How does a small helical protein grip a surface where greasy side chains lie among charges and polar backbone groups? It has to cover the hydrophobic parts without leaving buried polar groups short of partners. Here that surface belongs to a LytTR family transcriptional regulator from Eubacteriales, and the binder is an 88-residue minibinder. Nothing below is measured: every structure and outcome is a computed prediction.

Target sequence: MLIRTEIDGKYKEIELHVCNSEETGEVRDIVHELHELYDRRIAGVDARGNRCMLNPGEVVSAYAEGQKVMILGTDGTYTVQKKLYELEEELGERNFVRISKSEIVNVGKIKNLDMSVTGTIKICMKNGYETFVSRRNVSKIKERLLSERSVKNS

Starting binder: SRREEILRIFEEIVRRYPLSKEAFKEILGTLSFIIWLLDDDRAERILEELKEKYKDDPELREIYKKAVKPGNMNFTIEELRRYERELQ

The predicted pose of the binder on its target:
Amino acid sequence: MLIRTEIDGKYKEIELHVCNSEETGEVRDIVHELHELYDRRIAGVDARGNRCMLNPGEVVSAYAEGQKVMILGTDGTYTVQKKLYELEEELGERNFVRISKSEIVNVGKIKNLDMSVTGTIKICMKNGYETFVSRRNVSKIKERLLSERSVKNS
Amino acid sequence: SRREEILRIFEEIVRRYPLSKEAFKEILGTLSFIIWLLDDDRAERILEELKEKYKDDPELREIYKKAVKPGNMNFTIEELRRYERELQ
Repeated sequence: MLIRTEIDGKYKEIELHVCNSEETGEVRDIVHELHELYDRRIAGVDARGNRCMLNPGEVVSAYAEGQKVMILGTDGTYTVQKKLYELEEELGERNFVRISKSEIVNVGKIKNLDMSVTGTIKICMKNGYETFVSRRNVSKIKERLLSERSVKNS
Repeated sequence: SRREEILRIFEEIVRRYPLSKEAFKEILGTLSFIIWLLDDDRAERILEELKEKYKDDPELREIYKKAVKPGNMNFTIEELRRYERELQ
């Protein structure tokens, strides 16, 4: 497969051209994969100020910090130009749960829960990030993680 | 049920026997987990009996004080789901 880059001031955005003599299954698979990667990316700004795109699978946590909305990604921290509730809608409910007024976590990236004898819950993410569930969300987290889900290791 | 059997045993142990540090820690942790996971009223009552019996023991009070902070009862998501099924 030949891959080439053309950089010219005439382009206003990145274009991907899949060129072949006919539309084979491989061509359709490549185009589908490109749509999955591109259409799922969340716009953010990394710590160096570079614009970047994240897919939901790169998001560990989304949280409010002051008046900014941040993403803790698998590879670093990003600023997002959206309100937390708007980002929550974009992420969807499939793999994300709101754990407080200021934070959403990726449930697929939870390693374990540490709890106290008084019911305080600390979530430990697979990447080592730790955060606390607010009291009003404890029941929701219990229900989301335990009930009505298929058991993989029963 | 398995939960009822565990609570029956713990209730008897708490009421009839002095507890070692290890037994106190195990019973405290297990009752707290059952209360959180299943909202079990009997487990709550046994926990109160445990706390009252040992409120004046300085060593066991230190164990309790550490247990009110996260970090002492750690569960993977897979373990939590297994326990919910087994304890129903």

In the starting model, binder loop residues 73 to 75 run alongside the target strand bearing Leu113, Asp114 and Met115, flanked by binder helices 2, 4 and 5. Each step modifies the working design, the best so far. Swapped residues always belong to the binder.

## Step 1: Position 74

Asn74→Phe replaces a loop residue that hydrogen-bonds to the target's Asn112 and Asp114. Relative to the working design, the variant is predicted to be a far poorer binder, and it is dropped. No reliable complex emerges. A bulky ring unable to make those hydrogen bonds probably suits this polar spot badly.

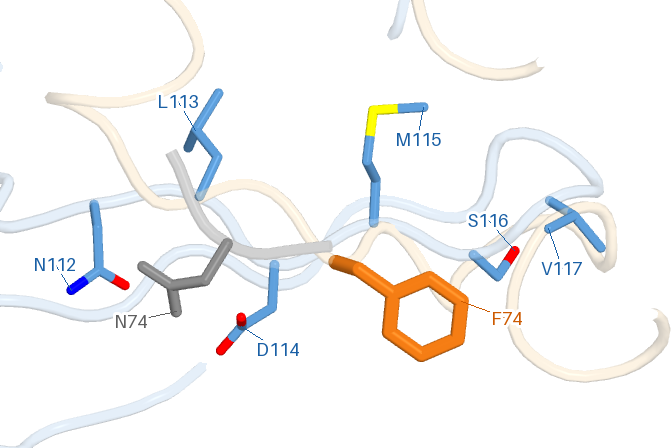
Asn74→Phe overlaid on the earlier pose near target Asn112 and Asp114, with the old side chain gray, the new one orange and target residues blue. These views use one predicted model apiece and draw its polar contacts as dashes; the discussion ignores those that don't recur across predictions.

## Step 2: Positions 33 and 84

Phe33→Tyr and Glu84→Met alter residues that graze the target's Met115 and Leu146, respectively. Together they greatly weaken predicted binding and are discarded. The binder's placement becomes uncertain, and such faint original contacts do not explain why.

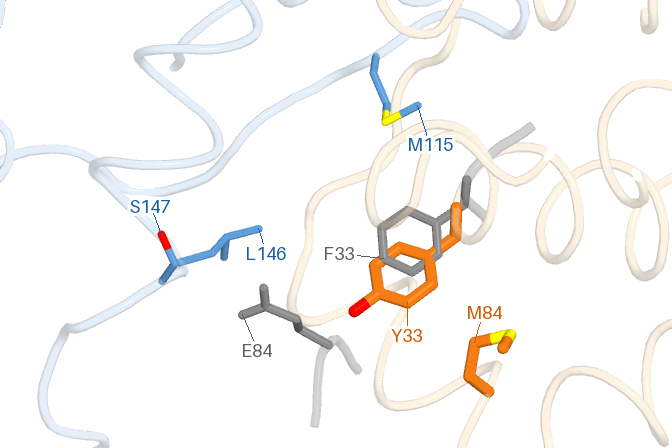
Phe33→Tyr and Glu84→Met overlaid on the earlier pose near target Met115 and Leu146.

## Step 3: Position 74

Asn74→Ser shortens the side chain facing the target's Asn112 and Asp114. We'd expect much stronger binding, and this becomes the working design. Serine hydrogen-bonds to both partners with less bulk, perhaps letting the binder settle closer. Elsewhere, binder Ser32 gains a hydrogen bond to the target's Val117 backbone, and binder Trp36 reaches target Val138.

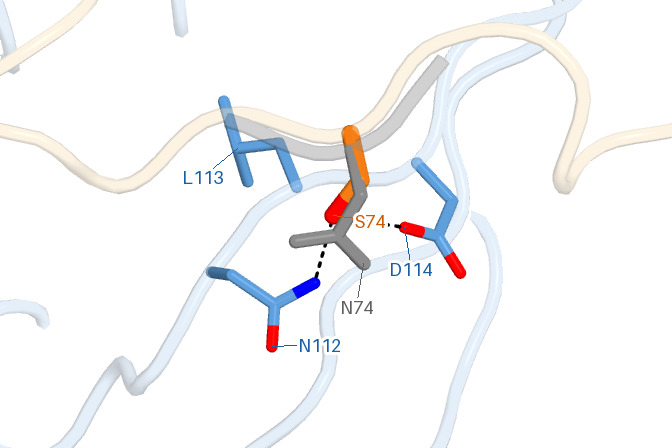
Asn74→Ser beside target Asn112, Leu113 and Asp114.

## Step 4: Positions 38 and 84

Leu38→Phe changes a residue with no lasting target contact, while Glu84→Tyr changes one that now touches the target's Leu146 and forms a salt bridge with Arg149. Predicted affinity improves, and both are kept. Phe38 stays off the interface, and Tyr84 gives up the salt bridge but rests against Leu146. A ring may cover leucine better, though either swap could be responsible.

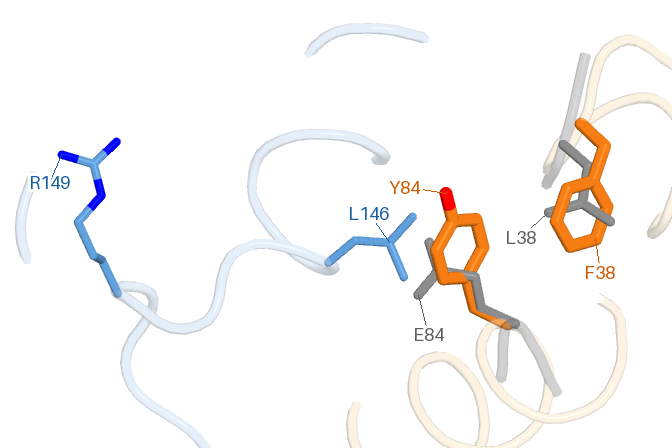
Leu38→Phe and Glu84→Tyr, with target Leu146 and Arg149.

## Step 5: Position 81

Arg81→Gln neutralizes a helix 5 residue that hydrogen-bonds to the target backbone at Leu145 and Ser147. In this model, the binder appears no better or worse, so arginine stays. Glutamine bonds to the backbone at Leu145 and Glu148, suggesting that hydrogen bonding matters more here than charge.

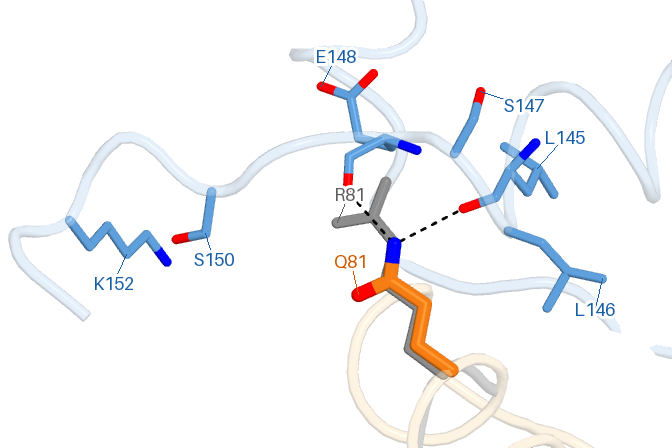
Arg81→Gln near target Leu145, Ser147 and Glu148.

## Step 6: Positions 36 and 67

Trp36→Gln removes a ring lying against the target's Met115, Ile121, Val138 and Lys142. It comes with Ala67→Phe, at a residue that touches target Val117 and pairs with its backbone. Computed affinity falls, and neither is retained. Phe67 preserves alanine's contacts, whereas Gln36 loses the packing against Ile121, Val138 and Lys142. Uncovering that largely hydrophobic patch is the likelier cause.

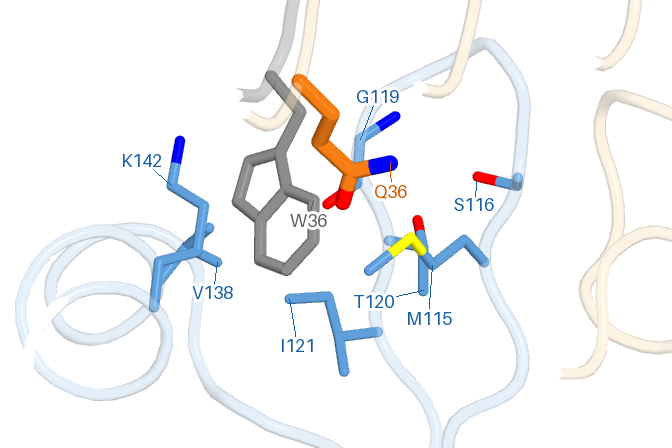
Trp36→Gln among target Met115, Ile121, Val138 and Lys142.

## Step 7: Positions 60 and 67

Leu60→Phe changes a residue without persistent target contact, and Ala67→Tyr enlarges the neighbor of target Val117. The result is predicted to be a better binder and becomes the working design. Phe60 remains off the interface and Tyr67 keeps alanine's contacts, so neither obviously explains the gain. A shift in the loop may contribute, since binder Pro70 now meets target Asp114 and Ser116.

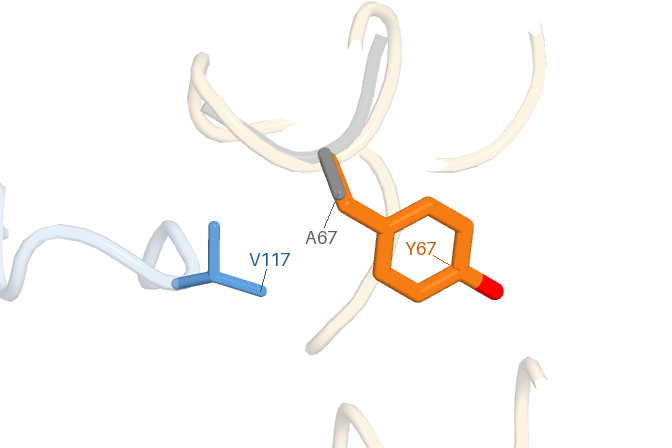
Ala67→Tyr beside target Val117.

## Step 8: Positions 64 and 72

Tyr64→Ala removes a ring lying against target Val117, and Asn72→Gly changes a loop residue whose backbone hydrogen-bonds to target Asp114. The pair sharply weakens modelled binding and is set aside. Ala64 only skims Val117, and Gly72 loses the hydrogen bond. Poorer cover for the valine and a floppier loop are both plausible causes.

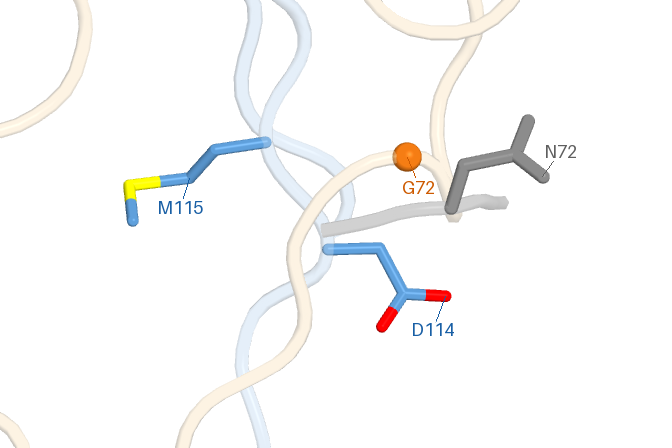
Asn72→Gly near target Asp114 and Met115.

## Step 9: Positions 36, 67 and 77

Trp36→Phe shrinks the ring on the target's Met115 and Ile121 patch, Tyr67→Arg changes the backbone partner of target Val117, and Ile77→Pro alters a residue touching target Ile110 and Leu145. We'd expect stronger binding, and all three carry forward. Phe36 and Arg67 preserve their predecessors' contacts, while Pro77 also reaches target Leu113. Proline often suits the start of a helix and may fit snugly here, but its contribution is not isolated.

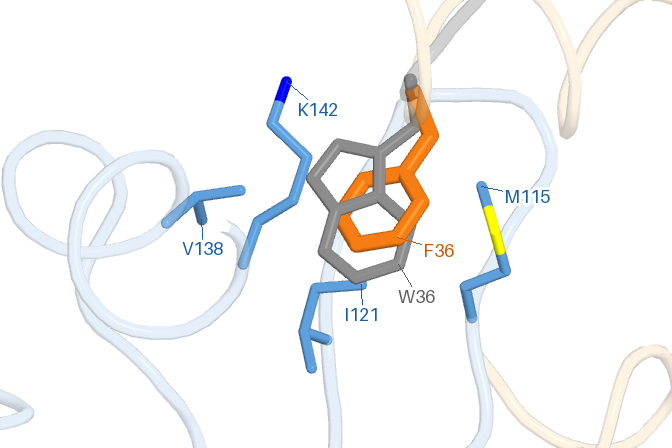
Trp36→Phe among target Met115, Ile121, Val138 and Lys142.

## Step 10: Positions 71, 74 and 80

Gly71→Asp changes a residue whose backbone bonds to target Asp114, Ser74→Asn one that now bonds to target Asn112 and the Leu113 backbone, and Leu80→Ile one resting on target Leu145 and Leu146. Predicted affinity declines, so the working design stands. Binder residues 71 to 73 lose their backbone bonds to Asp114, Asn74 bonds to Asp114 instead of serine's partners, and Ile80 shifts to Leu113. Repulsion between the aspartates may contribute, and step 3 already favors serine at 74.

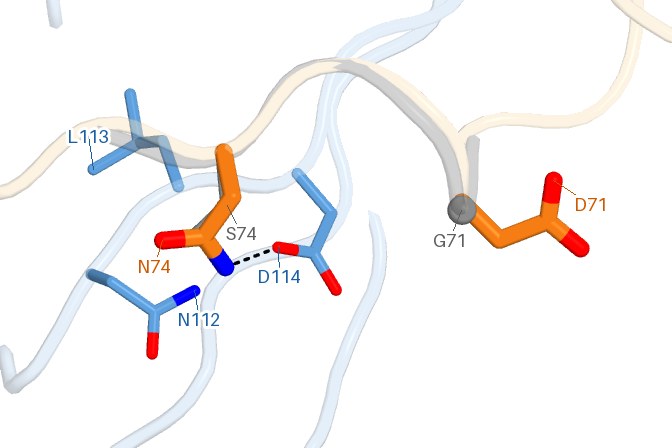
Gly71→Asp and Ser74→Asn near target Asn112, Leu113 and Asp114.

## Step 11: Positions 32, 73 and 75

Ser32→Gln enlarges a residue against target Val117. Met73→Phe and Phe75→Ser change residues that pair backbones with, and pack against, target Met115 and Leu113, respectively. In this model, the binder appears far worse, and the swaps are rejected. No dependable pose is found. Losing the Phe75 ring could undermine the strand pairing, though crowding at 32 or 73 is also possible.

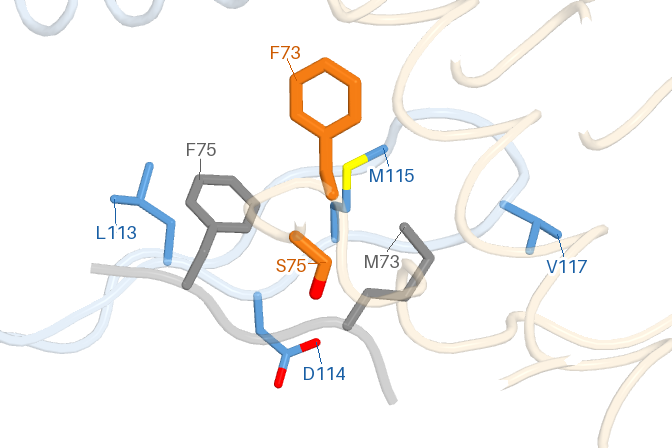
Met73→Phe and Phe75→Ser overlaid on the earlier pose along target Leu113, Asp114 and Met115.

## Step 12: Position 68

Val68→Tyr enlarges a residue whose backbone hydrogen-bonds to the target's Ser116 and Thr118. Computed affinity drops steeply, and valine stays. Tyrosine reaches target Phe132, but those hydrogen bonds vanish, as does the grip of binder Ser32, Tyr64 and Arg67 on target Val117. The ring seems to pull the binder out of position.

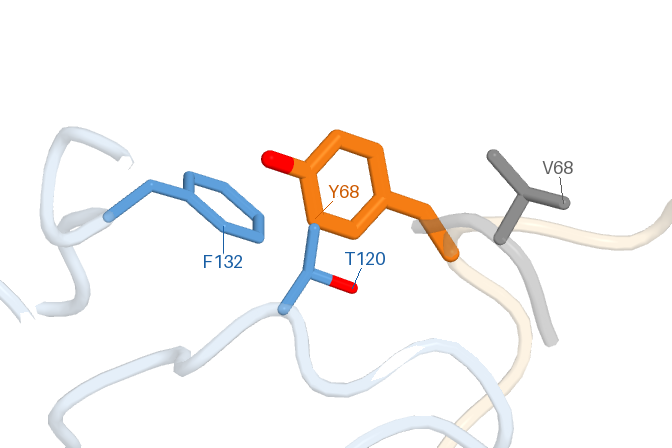
Val68→Tyr near target Thr120 and Phe132, with the old binder overlaid on the new pose.

## Step 13: Position 70

Pro70→Arg replaces a loop residue nestled against the target's Asp114, Met115, Ser116, Thr120, Lys122 and Phe132. The variant is predicted to be a poorer binder and is not kept. Arginine merely brushes Ser116, and binder Gly71 and Asn72 lose their bonds to Asp114. Proline's compact, rigid ring probably both fills this spot and shapes the loop.

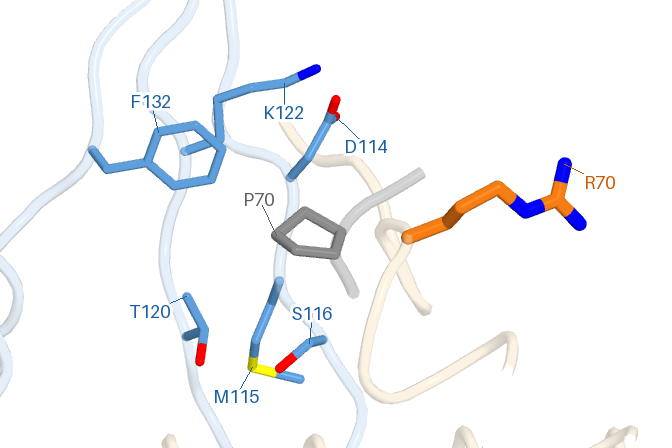
Pro70→Arg near target Asp114, Ser116, Thr120, Lys122 and Phe132.

## Step 14: Positions 77 and 78

Pro77→Leu changes the residue touching target Ile110, Leu113 and Leu145, while Glu78→Arg reverses a charge that has no regular target partner. The pair greatly weakens predicted binding and is abandoned. Leu77 retains only Leu145, and Arg78 finds no partner. Poorer fit at 77 seems likely, although the charge reversal may also matter.

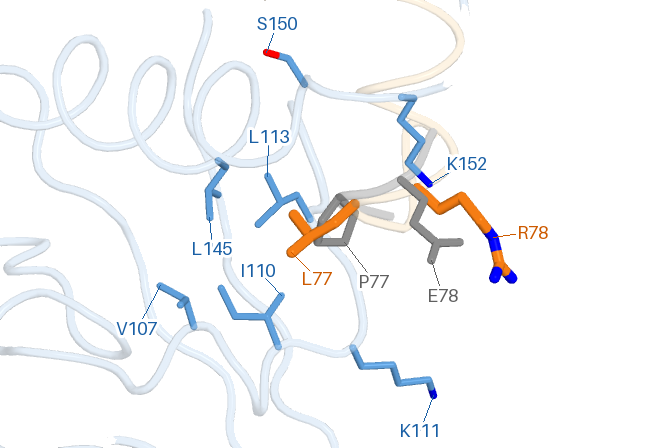
Pro77→Leu and Glu78→Arg near target Ile110, Leu113 and Leu145.

## Step 15: Positions 32, 37 and 76

Ser32→Ile adds bulk against target Val117. Leu37→Gln and Thr76→Glu alter residues in glancing contact with the target, the first at Lys142 and Leu146, the second at Lys111 and Asn112. We'd expect far weaker binding, so none is kept. The complex cannot be modelled reliably. As in step 11, position 32 may lack room, but the cause remains unresolved.

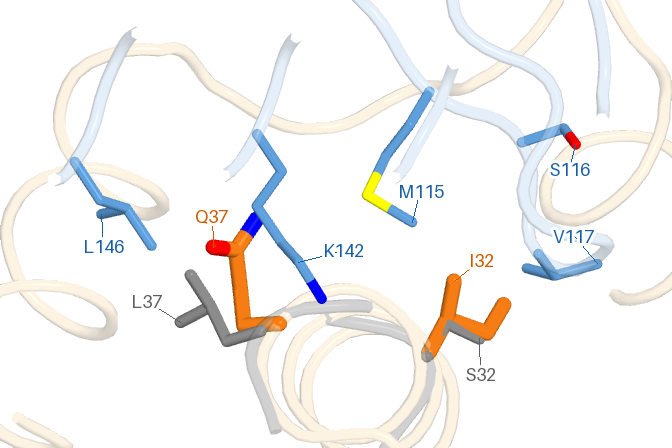
Ser32→Ile and Leu37→Gln overlaid on the earlier pose near target Val117, Lys142 and Leu146.

## Step 16: Positions 64 and 77

Tyr64→Thr shrinks a residue covering target Val117, and Pro77→Met lengthens the one against target Ile110, Leu113 and Leu145. Predicted affinity declines sharply, and the working design stands. Thr64 only grazes target Thr118, binder Arg67 lets go of Val117, and Met77 misses Leu113. This echoes steps 8 and 14, without separating the two effects.

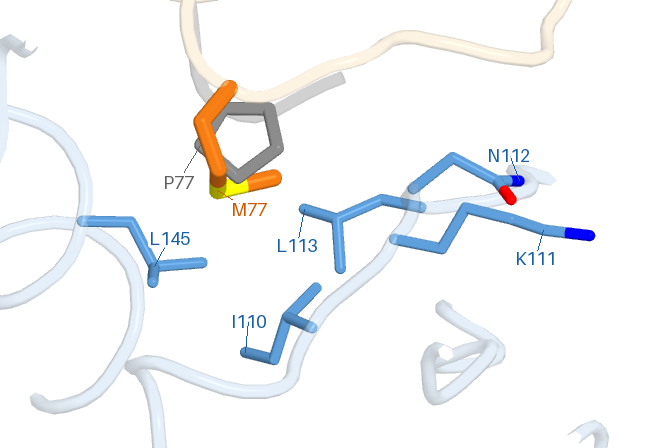
Pro77→Met near target Ile110, Leu113 and Leu145.

## What the target wants

The best design comes from step 9 and carries Trp36→Phe, Leu38→Phe, Leu60→Phe, Ala67→Arg, Asn74→Ser, Ile77→Pro and Glu84→Tyr. It is predicted to bind far better than the starting binder, with a confidently modelled interface.

Final binder: SRREEILRIFEEIVRRYPLSKEAFKEILGTLSFIIFLFDDDRAERILEELKEKYKDDPEFREIYKKRVKPGNMSFTPEELRRYYRELQ

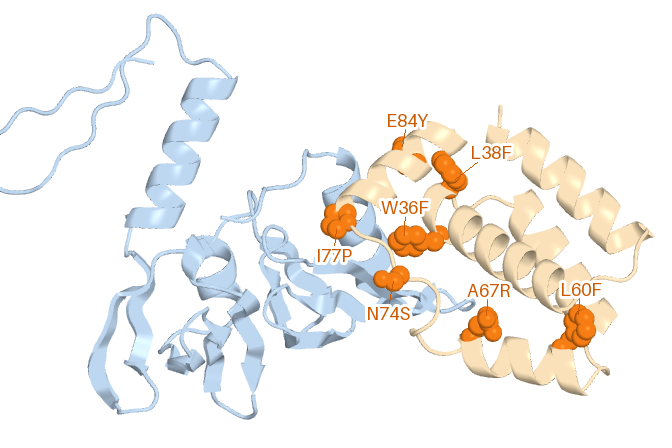
The final complex, with the target pale blue, the binder pale orange and side chains that differ from the start as orange spheres.

The predictions favor a binder loop that pairs backbones with the target's Leu113 and Met115 through Phe75 and Met73. That loop does best with compact Pro70, glycine at 71 and a small hydrogen-bonding serine at 74.

Around target Val117, they favor small Ser32, aromatic Tyr64 and a modest side chain at 68. Binder position 67 keeps its backbone bond with varied side chains. An aromatic ring at 36 suits the target's Met115, Ile121 and Val138, while binder Asp39 pairs with target Lys142. On helix 5, Pro77, Leu80 and Tyr84 cover the target's Ile110, Leu113, Leu145 and Leu146, and position 81 accepts arginine or glutamine as a hydrogen-bond donor.

The clearest things to avoid are a bulky ring at 68 or 74 and arginine at 70. Evidence from combined swaps also argues, less firmly, against enlarging 32, shrinking 64, making 36 or 75 polar, and replacing Pro77 with a long side chain.